# Shaping a minibinder against a DinB family protein

The target was a DinB family protein from Bacteroidota, possibly a single domain of it.

Target sequence: MRSLFLLCLCCIASSSAAQDTAFIREVLQKWKNAEAYTLEVAEAMPSEQYGFQPMDEERTFSGQLVHMAQNMTWLAGEKLSGKKFEHPLNKKETLSPAEVLELLKVSFAYARDVVANLPPEQLSEKVDFFAGPMSKRQIILLMHDHLTHHRGQLIVYLRLNGIKPPRYRGW

Starting binder sequence: QDLEDMFRELARALGPDGAAALRAMRSFFDNNNNSEFRRFFRRRLREFRRRGGSASSARALIQALAFQ

Modelled complex:
């Protein structure tokens, strides 16, 4: 009876670790597509149109991209890794379109590296959040949801400027 | 300066528990302190004030700054 009980515990622990490792692998694959898709959207807008906004209540095209980058590095840094993301471009008053693209690229690389190095057993770890405690797994899902939210808006920005959006690649 | 004044107004409306939540987001605000972010923040503060400066409208503003 003791040997069977220990065997059951080992099987349960092994299955959970495999599922958590698979989640991280699948998220990283999906995040790689999300990065490429977001960069294609950003690069489709002419540099001189980076100041476009549909109305006063909305962020500009450049403001949306900077916000996406800064939210992503905030969540990955503080909520997943427990460390601040620091970058000179985050200290600038205004960014050129080339600087916006650079910030976006370094922010994706940072977020990807944090997720890739997250011990799978930490996925169930709860972190403080202003909407109530969330697991690191939930934070990763929120990061993807938020990125998709803004990318969808930017596709409309492109169409409002007569630009055909990139092909869908959200898989 | 301008960001600090807006931050203090929001913290005051949230009370002690809300001030702790804002401190937890301080690095986000520090890394977002540019002209476009401040313009967005000012616009959302106008809505917050129009709604009476309540704790609930302050929470909605935090959500907008971080996710909208």
């Amino acid at each position: 009876m003791r040997s069977l009980f220990l065997l059951c515990l080992c099987c349960i622990a092994s299955s959970s670790a495999a599922q958590d490792t698979a989640f991280i692998r699948e998220v990283l694959q999906k995040w790689k597509n999300a990065e490429a898709y977001t960069l294609e959207v950003a690069e489709a807008m002419p540099s001189e149109q980076y100041g476009f906004q549909p109305m006063d209540e909305e962020r500009t095209f450049s403001g949306q991209l900077v916000h996406m980058a800064q939210n992503m590095t905030w969540l990955a840094g503080e909520k997943l890794s427990g460390k601040k993301f620091e970058h000179p471009l985050n200290k600038k008053e205004t960014l050129s379109p080339a600087e916006v693209l650079e910030l976006l690229k370094v922010s994706f690389a940072y977020a990807r590296d944090v997720v890739a190095n997250l011990p799978p057993e930490q996925l169930s770890e709860k972190v403080d959040f202003f909407a109530g405690p969330m697991s690191k797994r939930q934070i990763i899902l929120l990061m993807h949801d938020h990125l998709t939210h803004h990318r969808g808006q930017l596709i409309v920005y492109l169409r409002l400027n007569g630009i055909k959006p990139p092909r869908y690649r959200g898989w | 300066q301008d960001l600090e004044d807006m931050f203090r107004e929001l913290a005051r409306a949230l009370g002690p528990d809300g001030a702790a939540a804002l401190r937890a987001m301080r690095s986000f605000f520090d890394n977002n302190n540019n002209s476009e972010f401040r313009r967005f923040f000012r616009r959302r503060l106008r809505e917050f004030r129009r709604r009476g400066g309540s704790a609930s409208s302050a929470r909605a503003l935090i959500q907008a700054l971080a996710f909208q």

All structures and outcomes described here were computed from predicted interfaces rather than measured.

## The binder's central loop and flanking helices

The first candidate changed the starting binder by N31H/F37W/L65K. N31, in helix 2, made a backbone hydrogen bond to target Q70. F37, in helix 3, only grazed target R59, which L65 in helix 4 engaged through its backbone. The predicted association was strongly disfavored relative to the starting binder, which remained the working design. H31 settled among target Q70, T73, W74 and F85, but W37 found no steady partner, K65 lost the backbone bond, and binder S35 lost its backbone pairing with target E93. A lysine beside the target's arginine may also have been unfavorable.

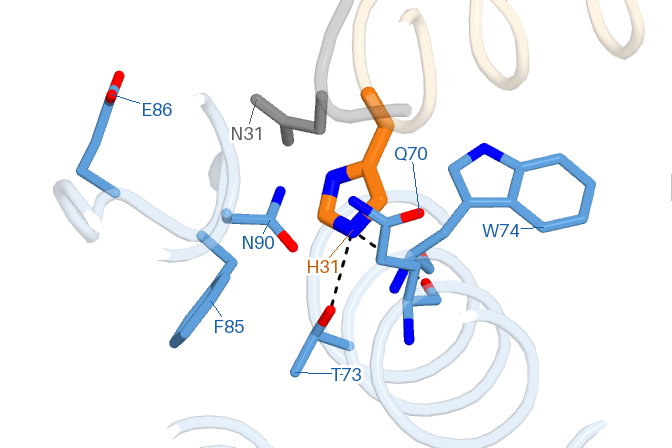
N31H is shown with target Q70, T73, W74 and F85, with the old side chain in gray, the new one in orange and target residues in blue. Throughout, dashed lines are the polar contacts of just the one model drawn; the discussion ignores those that don't recur across predictions.

Next came D30T/Q63M/A66H. D30 had no steady contact, Q63 lay against target F130, and the backbone of A66 bonded to target H67 and N71. The model treated this as a sharply affinity-reducing set of changes. H66 reached target W74 and F130 but lost the bond to target H67, while M63 left the interface and T30 only brushed target K84. A rigid, polar ring may have been a poor fit between the target's aromatic side chains.

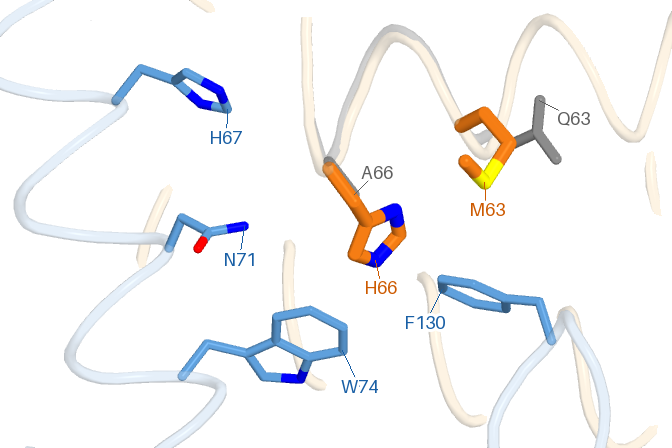
A66H and Q63M are shown with target H67, N71, W74 and F130.

F40N/L65F/Q68R altered three neighbors of target R59: F40 rested on it, and L65 and Q68 made backbone hydrogen bonds to it. The combination was predicted to hurt binding badly. Both bonds survived, although N40 scarcely reached the arginine and binder M25 came away from target W74 and F130. Added positive charge near target R59 was a possible cause, but the contacts gave no clear explanation.

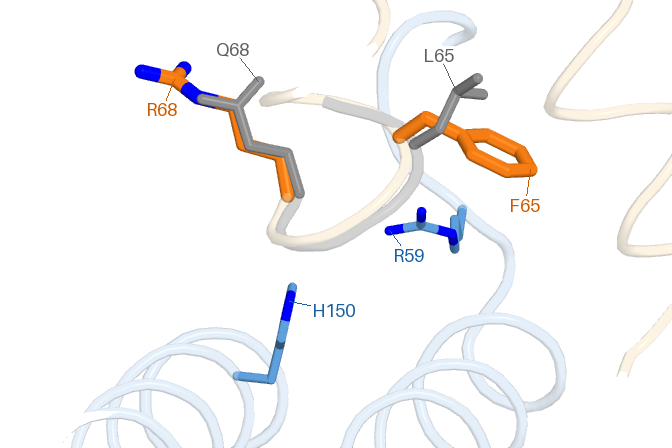
Q68R and L65F are shown with target R59 and H150.

N31R/N33Q/S35P centered on the loop between helices 2 and 3. N31 bonded to target Q70, N33 skimmed target E93, and S35 paired backbone to backbone with that glutamate. By the model's reckoning, this candidate was a weaker binder than the working design. R31 gained a salt bridge to target E78 and Q33 changed little, but P35 merely leaned on target E93. Proline has no amide hydrogen to donate, which probably explained the lost pairing.

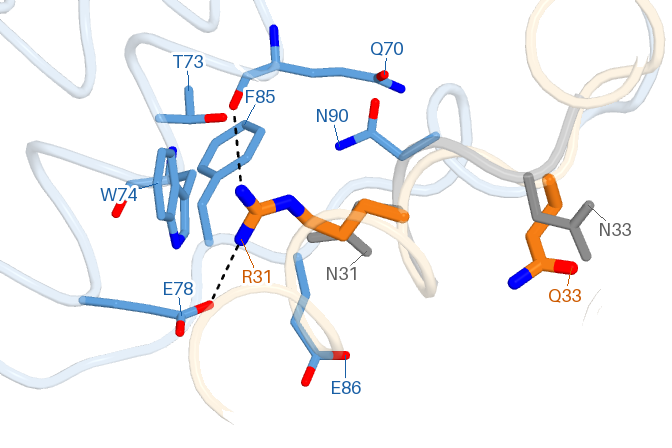
N31R and N33Q are shown with target Q70, W74, E78 and N90.

## The binder's aromatic side chains and their surroundings

In F28R/L65W/F67M, the backbone contact at L65 was changed along with two phenylalanines. F28 lay on target N71 and W74. F67 nestled among target N71, W74, F129, F130, L142 and H146, with backbone bonds to target H146 and H150. The candidate was predicted to bind far less tightly than the working design. The model could not place it reliably, so its contacts were unknown. Removing both rings plausibly stripped away much of the nonpolar interface.

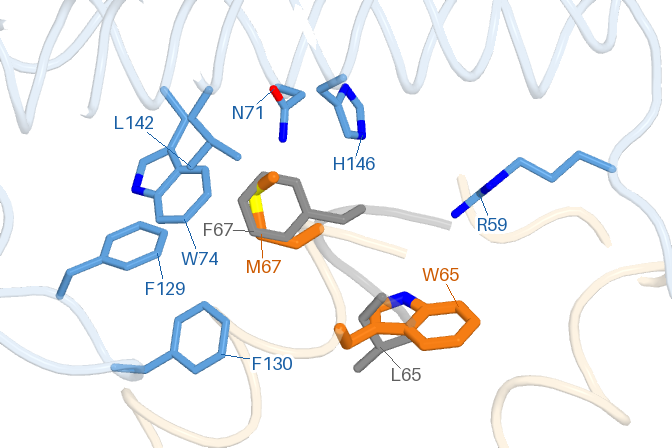
F67M and L65W are shown with target R59, W74, F129, F130, L142 and H146.

R39L/I62A/F67L changed R39, which lightly touched target T60, I62, which rested on target F130, and F67 in its pocket. The set was computed to be highly detrimental to binding. Again no dependable pose emerged. Leucine retained hydrophobic character but lacked a flat aromatic face, and alanine removed bulk nearby, so the pocket and its rim may both have been underfilled.

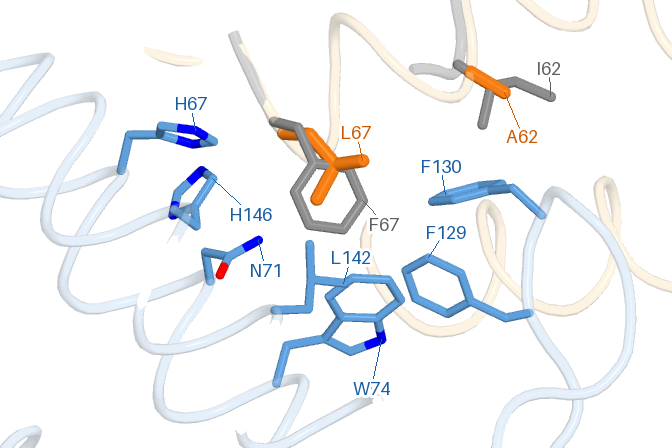
F67L and I62A are shown with target W74, F129, F130, L142 and H146.

The following candidate was S27L/F40W/Q68V. S27 hydrogen-bonded to target E78 and touched target K84, while F40 and Q68 adjoined target R59. Its predicted association was heavily disfavored relative to the working design. The binder's position was uncertain even with F28 and F67 intact. Leucine may have been unsuited to the charged surroundings of position 27, but no contacts were available to test that idea.

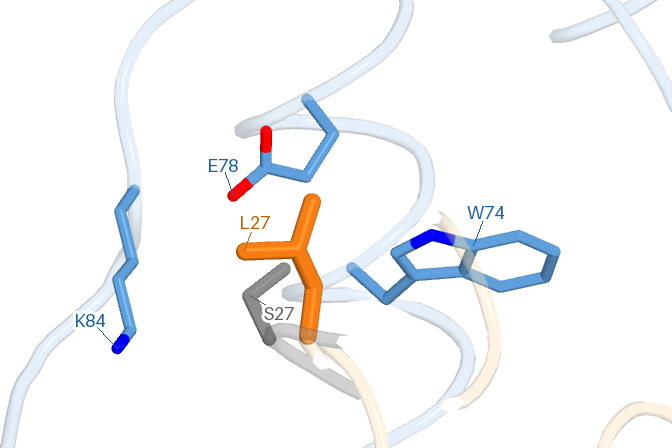
S27L is shown with target W74, E78 and K84.

N34L/S35Y/F67Q involved two separate sites, since N34 and S35 engaged target E93 and F67 occupied the pocket. These were modelled as strongly affinity-reducing changes. No trustworthy arrangement of the complex was found. Burying a polar amide among aromatic and aliphatic groups would be costly, and the bulkier residues at 34 and 35 may also have disturbed the binder's loop.

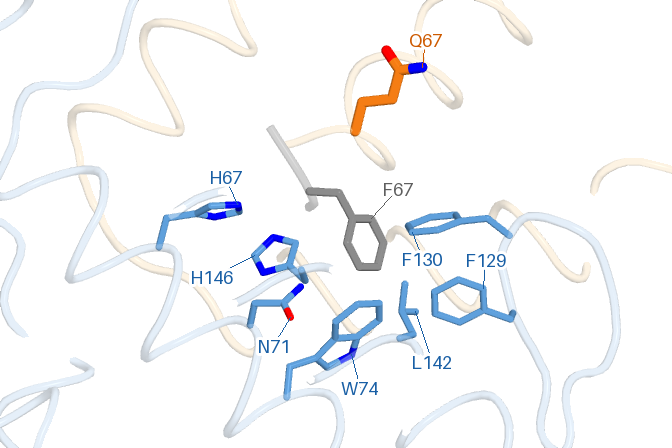
F67Q is shown with target W74, F129, F130, L142 and H146.

A21L/F28E/F67Y altered A21, which just reached target F130, F28 on target N71 and W74, and the pocket residue F67. Together they were expected to impair binding severely. L21 packed against target F130 and Y67 stayed in the pocket, but neither Y67 nor E28 packed on target N71, and Y67 also left target W74. A carboxylate was probably a poor replacement for a ring against tryptophan, so the tyrosine could not be judged on its own.

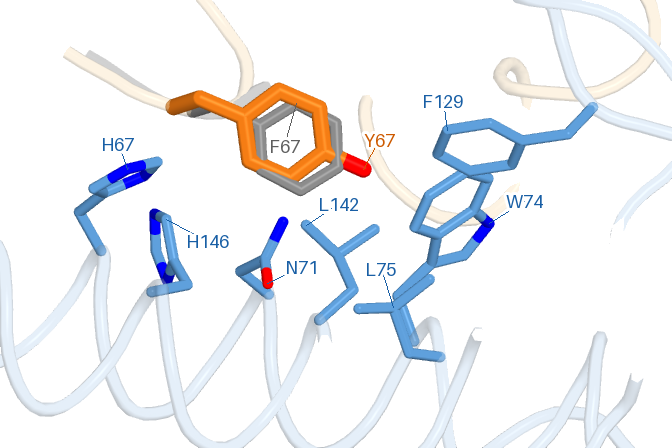
F67Y is shown with target N71, W74, F129, L142 and H146.

I62M/L65E/F67P lay wholly in helix 4, where I62 touched target F130, L65 bonded to target R59, and F67 filled the pocket. The model rated it a much weaker binder than the working design. M62 lost steady contact and E65 lost the backbone bond. P67 retained only packing on target F130 and a backbone bond to target H146, suggesting that its compact ring left most of the pocket empty.

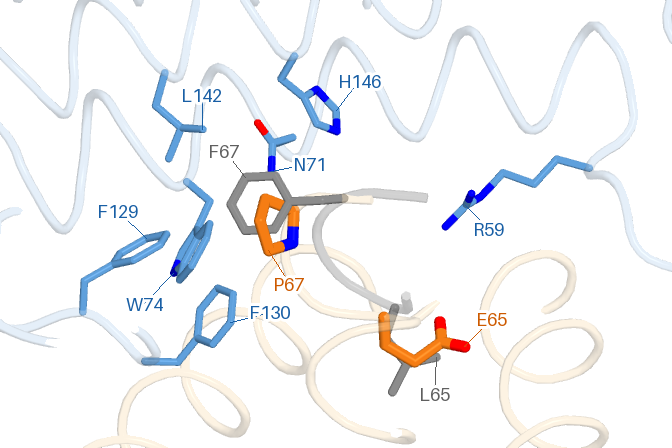
F67P and L65E are shown with target R59, F129, F130, L142 and H146.

E36F/L65F/F67V changed the same positions 65 and 67 together with E36, which hydrogen-bonded to target T60 and S62. The computed complex was far less tight than that of the working design. The binder shifted, with F36 against target R59, F65 against target F130, and V67 making no lasting contact. Valine was probably too short to anchor the helix, and the new phenylalanines did not appear to compensate.

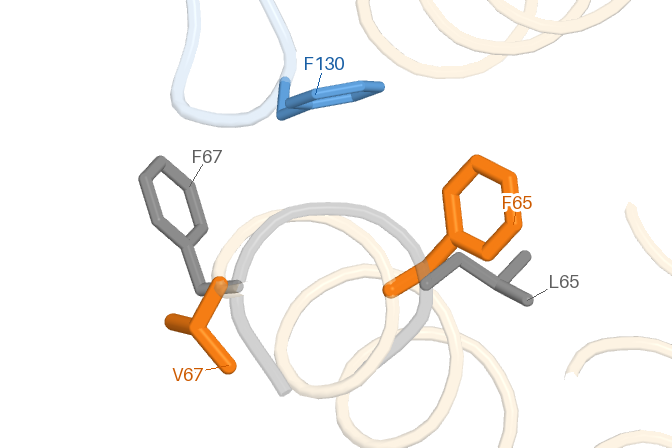
F67V and L65F are shown with target F130, with the old binder laid onto the new pose.

## The binder faces around target W74 and F130

A20L/N31Q/A66I lengthened three side chains. A20 had no steady contact, N31 made a backbone bond to target Q70, and A66 made backbone bonds to target H67 and N71. The set was predicted to be beneficial for binding, and it became the working design. L20 reached target D128 and F130, while Q31 hydrogen-bonded to target E78 and N90. I66 kept both backbone bonds and added packing on target W74 and F130. Binder A24 also met those rings as M25 withdrew. Better nonpolar coverage of the rings was a likely explanation, although no change was tested alone.

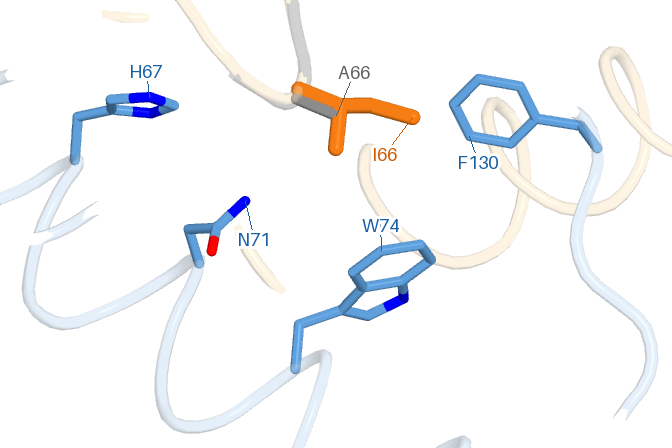
A66I is shown with target H67, N71, W74 and F130.

On this new background came F28Y/L65W/Q68E. F28 packed on target N71 and W74, and L65 and Q68 made backbone bonds to target R59. The predicted association was on par with the working design, which was retained. Y28 preserved the ring's contacts and added target Q70, and W65 kept its bond. E68 made only glancing contacts, and binder R38 lost its salt bridge to target E93. Keeping an aromatic ring at 28 probably helped preserve the fit.

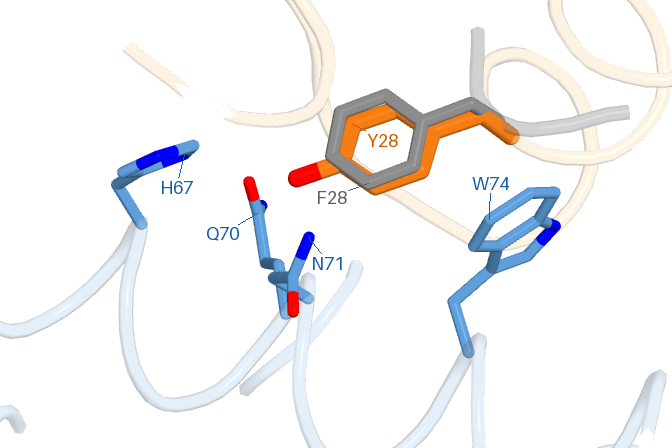
F28Y is shown with target H67, Q70, N71 and W74.

N32E/I66V/Q68R altered N32, which lay against target Q70, I66 on target W74 and F130, and Q68 beside target R59. The computed effect was a large reduction in affinity. The pose shifted, and E32 formed a salt bridge with target R59, but R68 brought like charge close to the same arginine. V66 no longer packed on either ring, and binder L20 lost its contacts. Repulsion and thinner nonpolar packing may both have contributed.

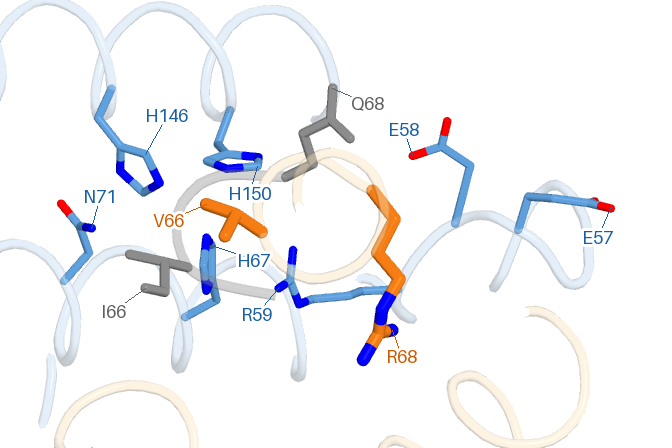
Q68R and I66V are shown with target E57, R59, H67 and N71.

The next candidate carried A21E/N32L/F67M. A21 now packed on target F130, N32 touched target Q70, and F67 remained in its pocket. These changes were predicted to hurt binding. E21 and L32 kept their partners, and M67 held its backbone bonds and its packing on target L142 and H146. However, it lost target N71, F129 and F130, and binder L20 also disengaged. Flexible methionine apparently filled only part of the space that the ring had occupied.

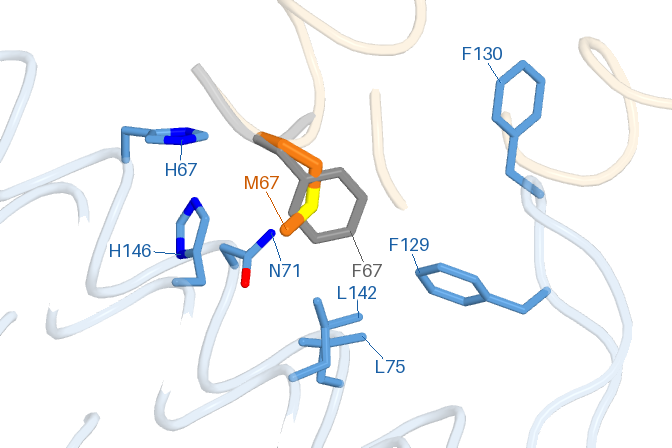
F67M is shown with target N71, F129, F130, L142 and H146.

## Helix 3 and the margins of the interface

E36T/F40Y/E47R ran along helix 3. E36 hydrogen-bonded to target T60, F40 rested on target R59, and E47 had no steady partner. By the model's estimate, the candidate was about as good a binder as the working design, and it was not carried forward. T36 lost the bond, Y40 preserved the packing, and R47 merely brushed target E57. This face seemed tolerant, though a loss and a gain could have canceled.

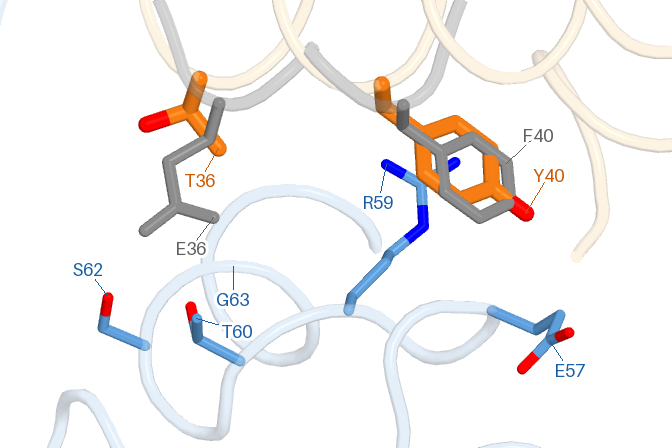
E36T and F40Y are shown with target E57, R59, T60 and S62.

In R23E/F40Y/L65V, R23 of helix 2 had no steady target contact, while F40 packed on target R59 and L65 bonded to it through the backbone. The candidate was predicted to bind much more tightly, and it became the working design. E23 still made no steady contact, and Y40 and V65 repeated the old interactions. Elsewhere, binder F28 and Q31 gained hydrogen bonds to target Q70, while binder S27 and Q31 released target E78. The changed residues' own contacts did not explain the gain, which may have reflected a subtle reseating of helix 2.

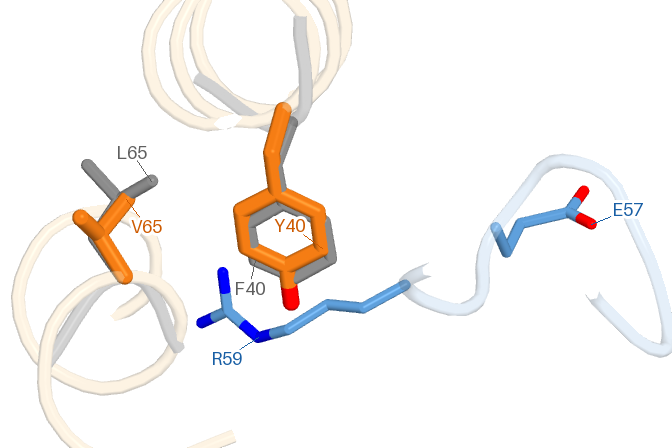
F40Y and L65V are shown with target E57 and R59.

A24S/Q31M/F67T was built on that design. A24 packed on target W74 and F130, Q31 hydrogen-bonded to target Q70 and T73, and F67 filled the pocket. The changes were expected to be very detrimental to binding. S24 lost its contacts, and M31 packed on target Q70, W74 and F85 but gave up the bond to target T73. T67 kept its backbone bonds yet lost all pocket packing, which suggested that those bonds could not substitute for the ring.

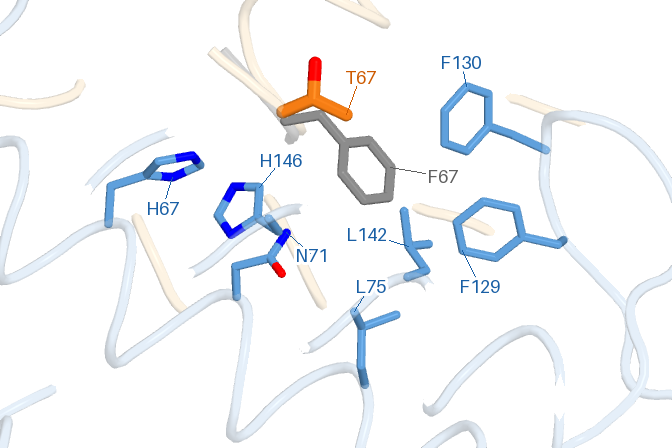
F67T is shown with target N71, F129, F130, L142 and H146.

N32S/Y40G/R59Y changed N32, which touched and bonded to target Q70 and N90, Y40 on target R59, and the binder's own R59, which grazed target F130. The predicted association was level with the working design, which was kept. S32 retained most of the old contacts, apart from the hydrogen bond to target N90, while neither G40 nor Y59 touched the target steadily. That the whole side chain at 40 could be removed suggested it contributed little.

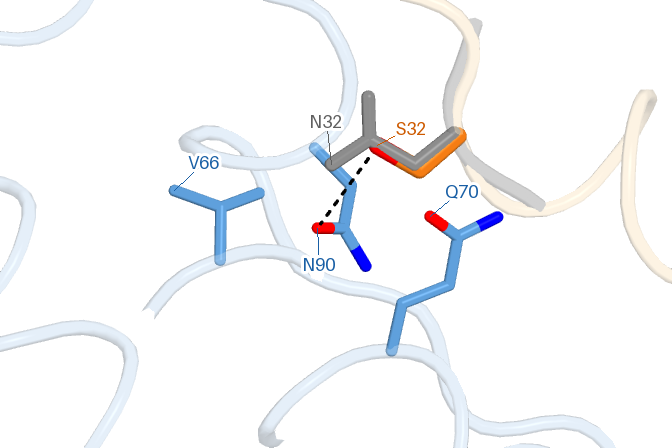
N32S is shown with target V66, Q70 and N90.

## What the target favored

The best design combined A20L/N31Q/A66I with R23E/F40Y/L65V. It had a confidently modelled interface and was predicted to bind far better than the starting binder.

Final binder sequence: QDLEDMFRELARALGPDGALALEAMRSFFDQNNNSEFRRYFRRRLREFRRRGGSASSARALIQAVIFQ

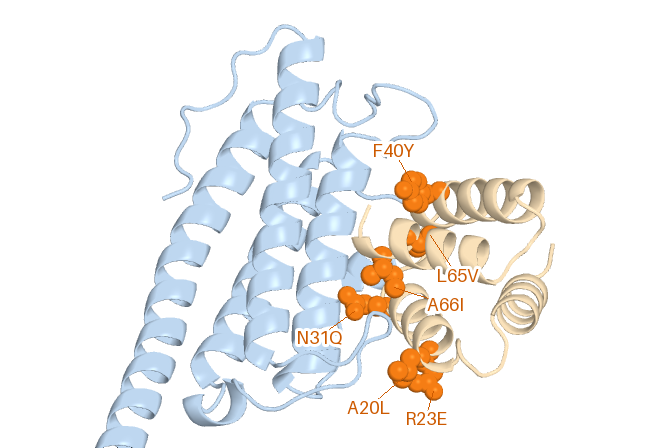
The final complex is shown with the target in pale blue, the binder in pale orange and the side chains that differ from the start as orange spheres.

The predictions favored phenylalanine at binder position 67, in the pocket formed by target F129, F130, L142 and H146. Every candidate that replaced it fared worse, though each also carried other changes. Around it, they favored nonpolar coverage of target W74 and F130, supplied by L20, A21, A24 and I66, with an aromatic ring at 28 against target N71 and W74.

The polar margin favored hydrogen-bonding groups: binder Q31 and N32 toward target Q70, T73 and N90, and an S35 backbone free to pair with target E93. Positions 36 and 40 appeared more forgiving. E23 and V65 belonged to the design with the best predicted binding, but their individual roles remained unresolved.

The predictions argued against small or polar residues at 67, charged residues at 28, proline at 35, and added positive charge at 65 or 68 near target R59. New salt bridges at the edges did not rescue candidates that lost backbone pairing or packing against the target's aromatic rings.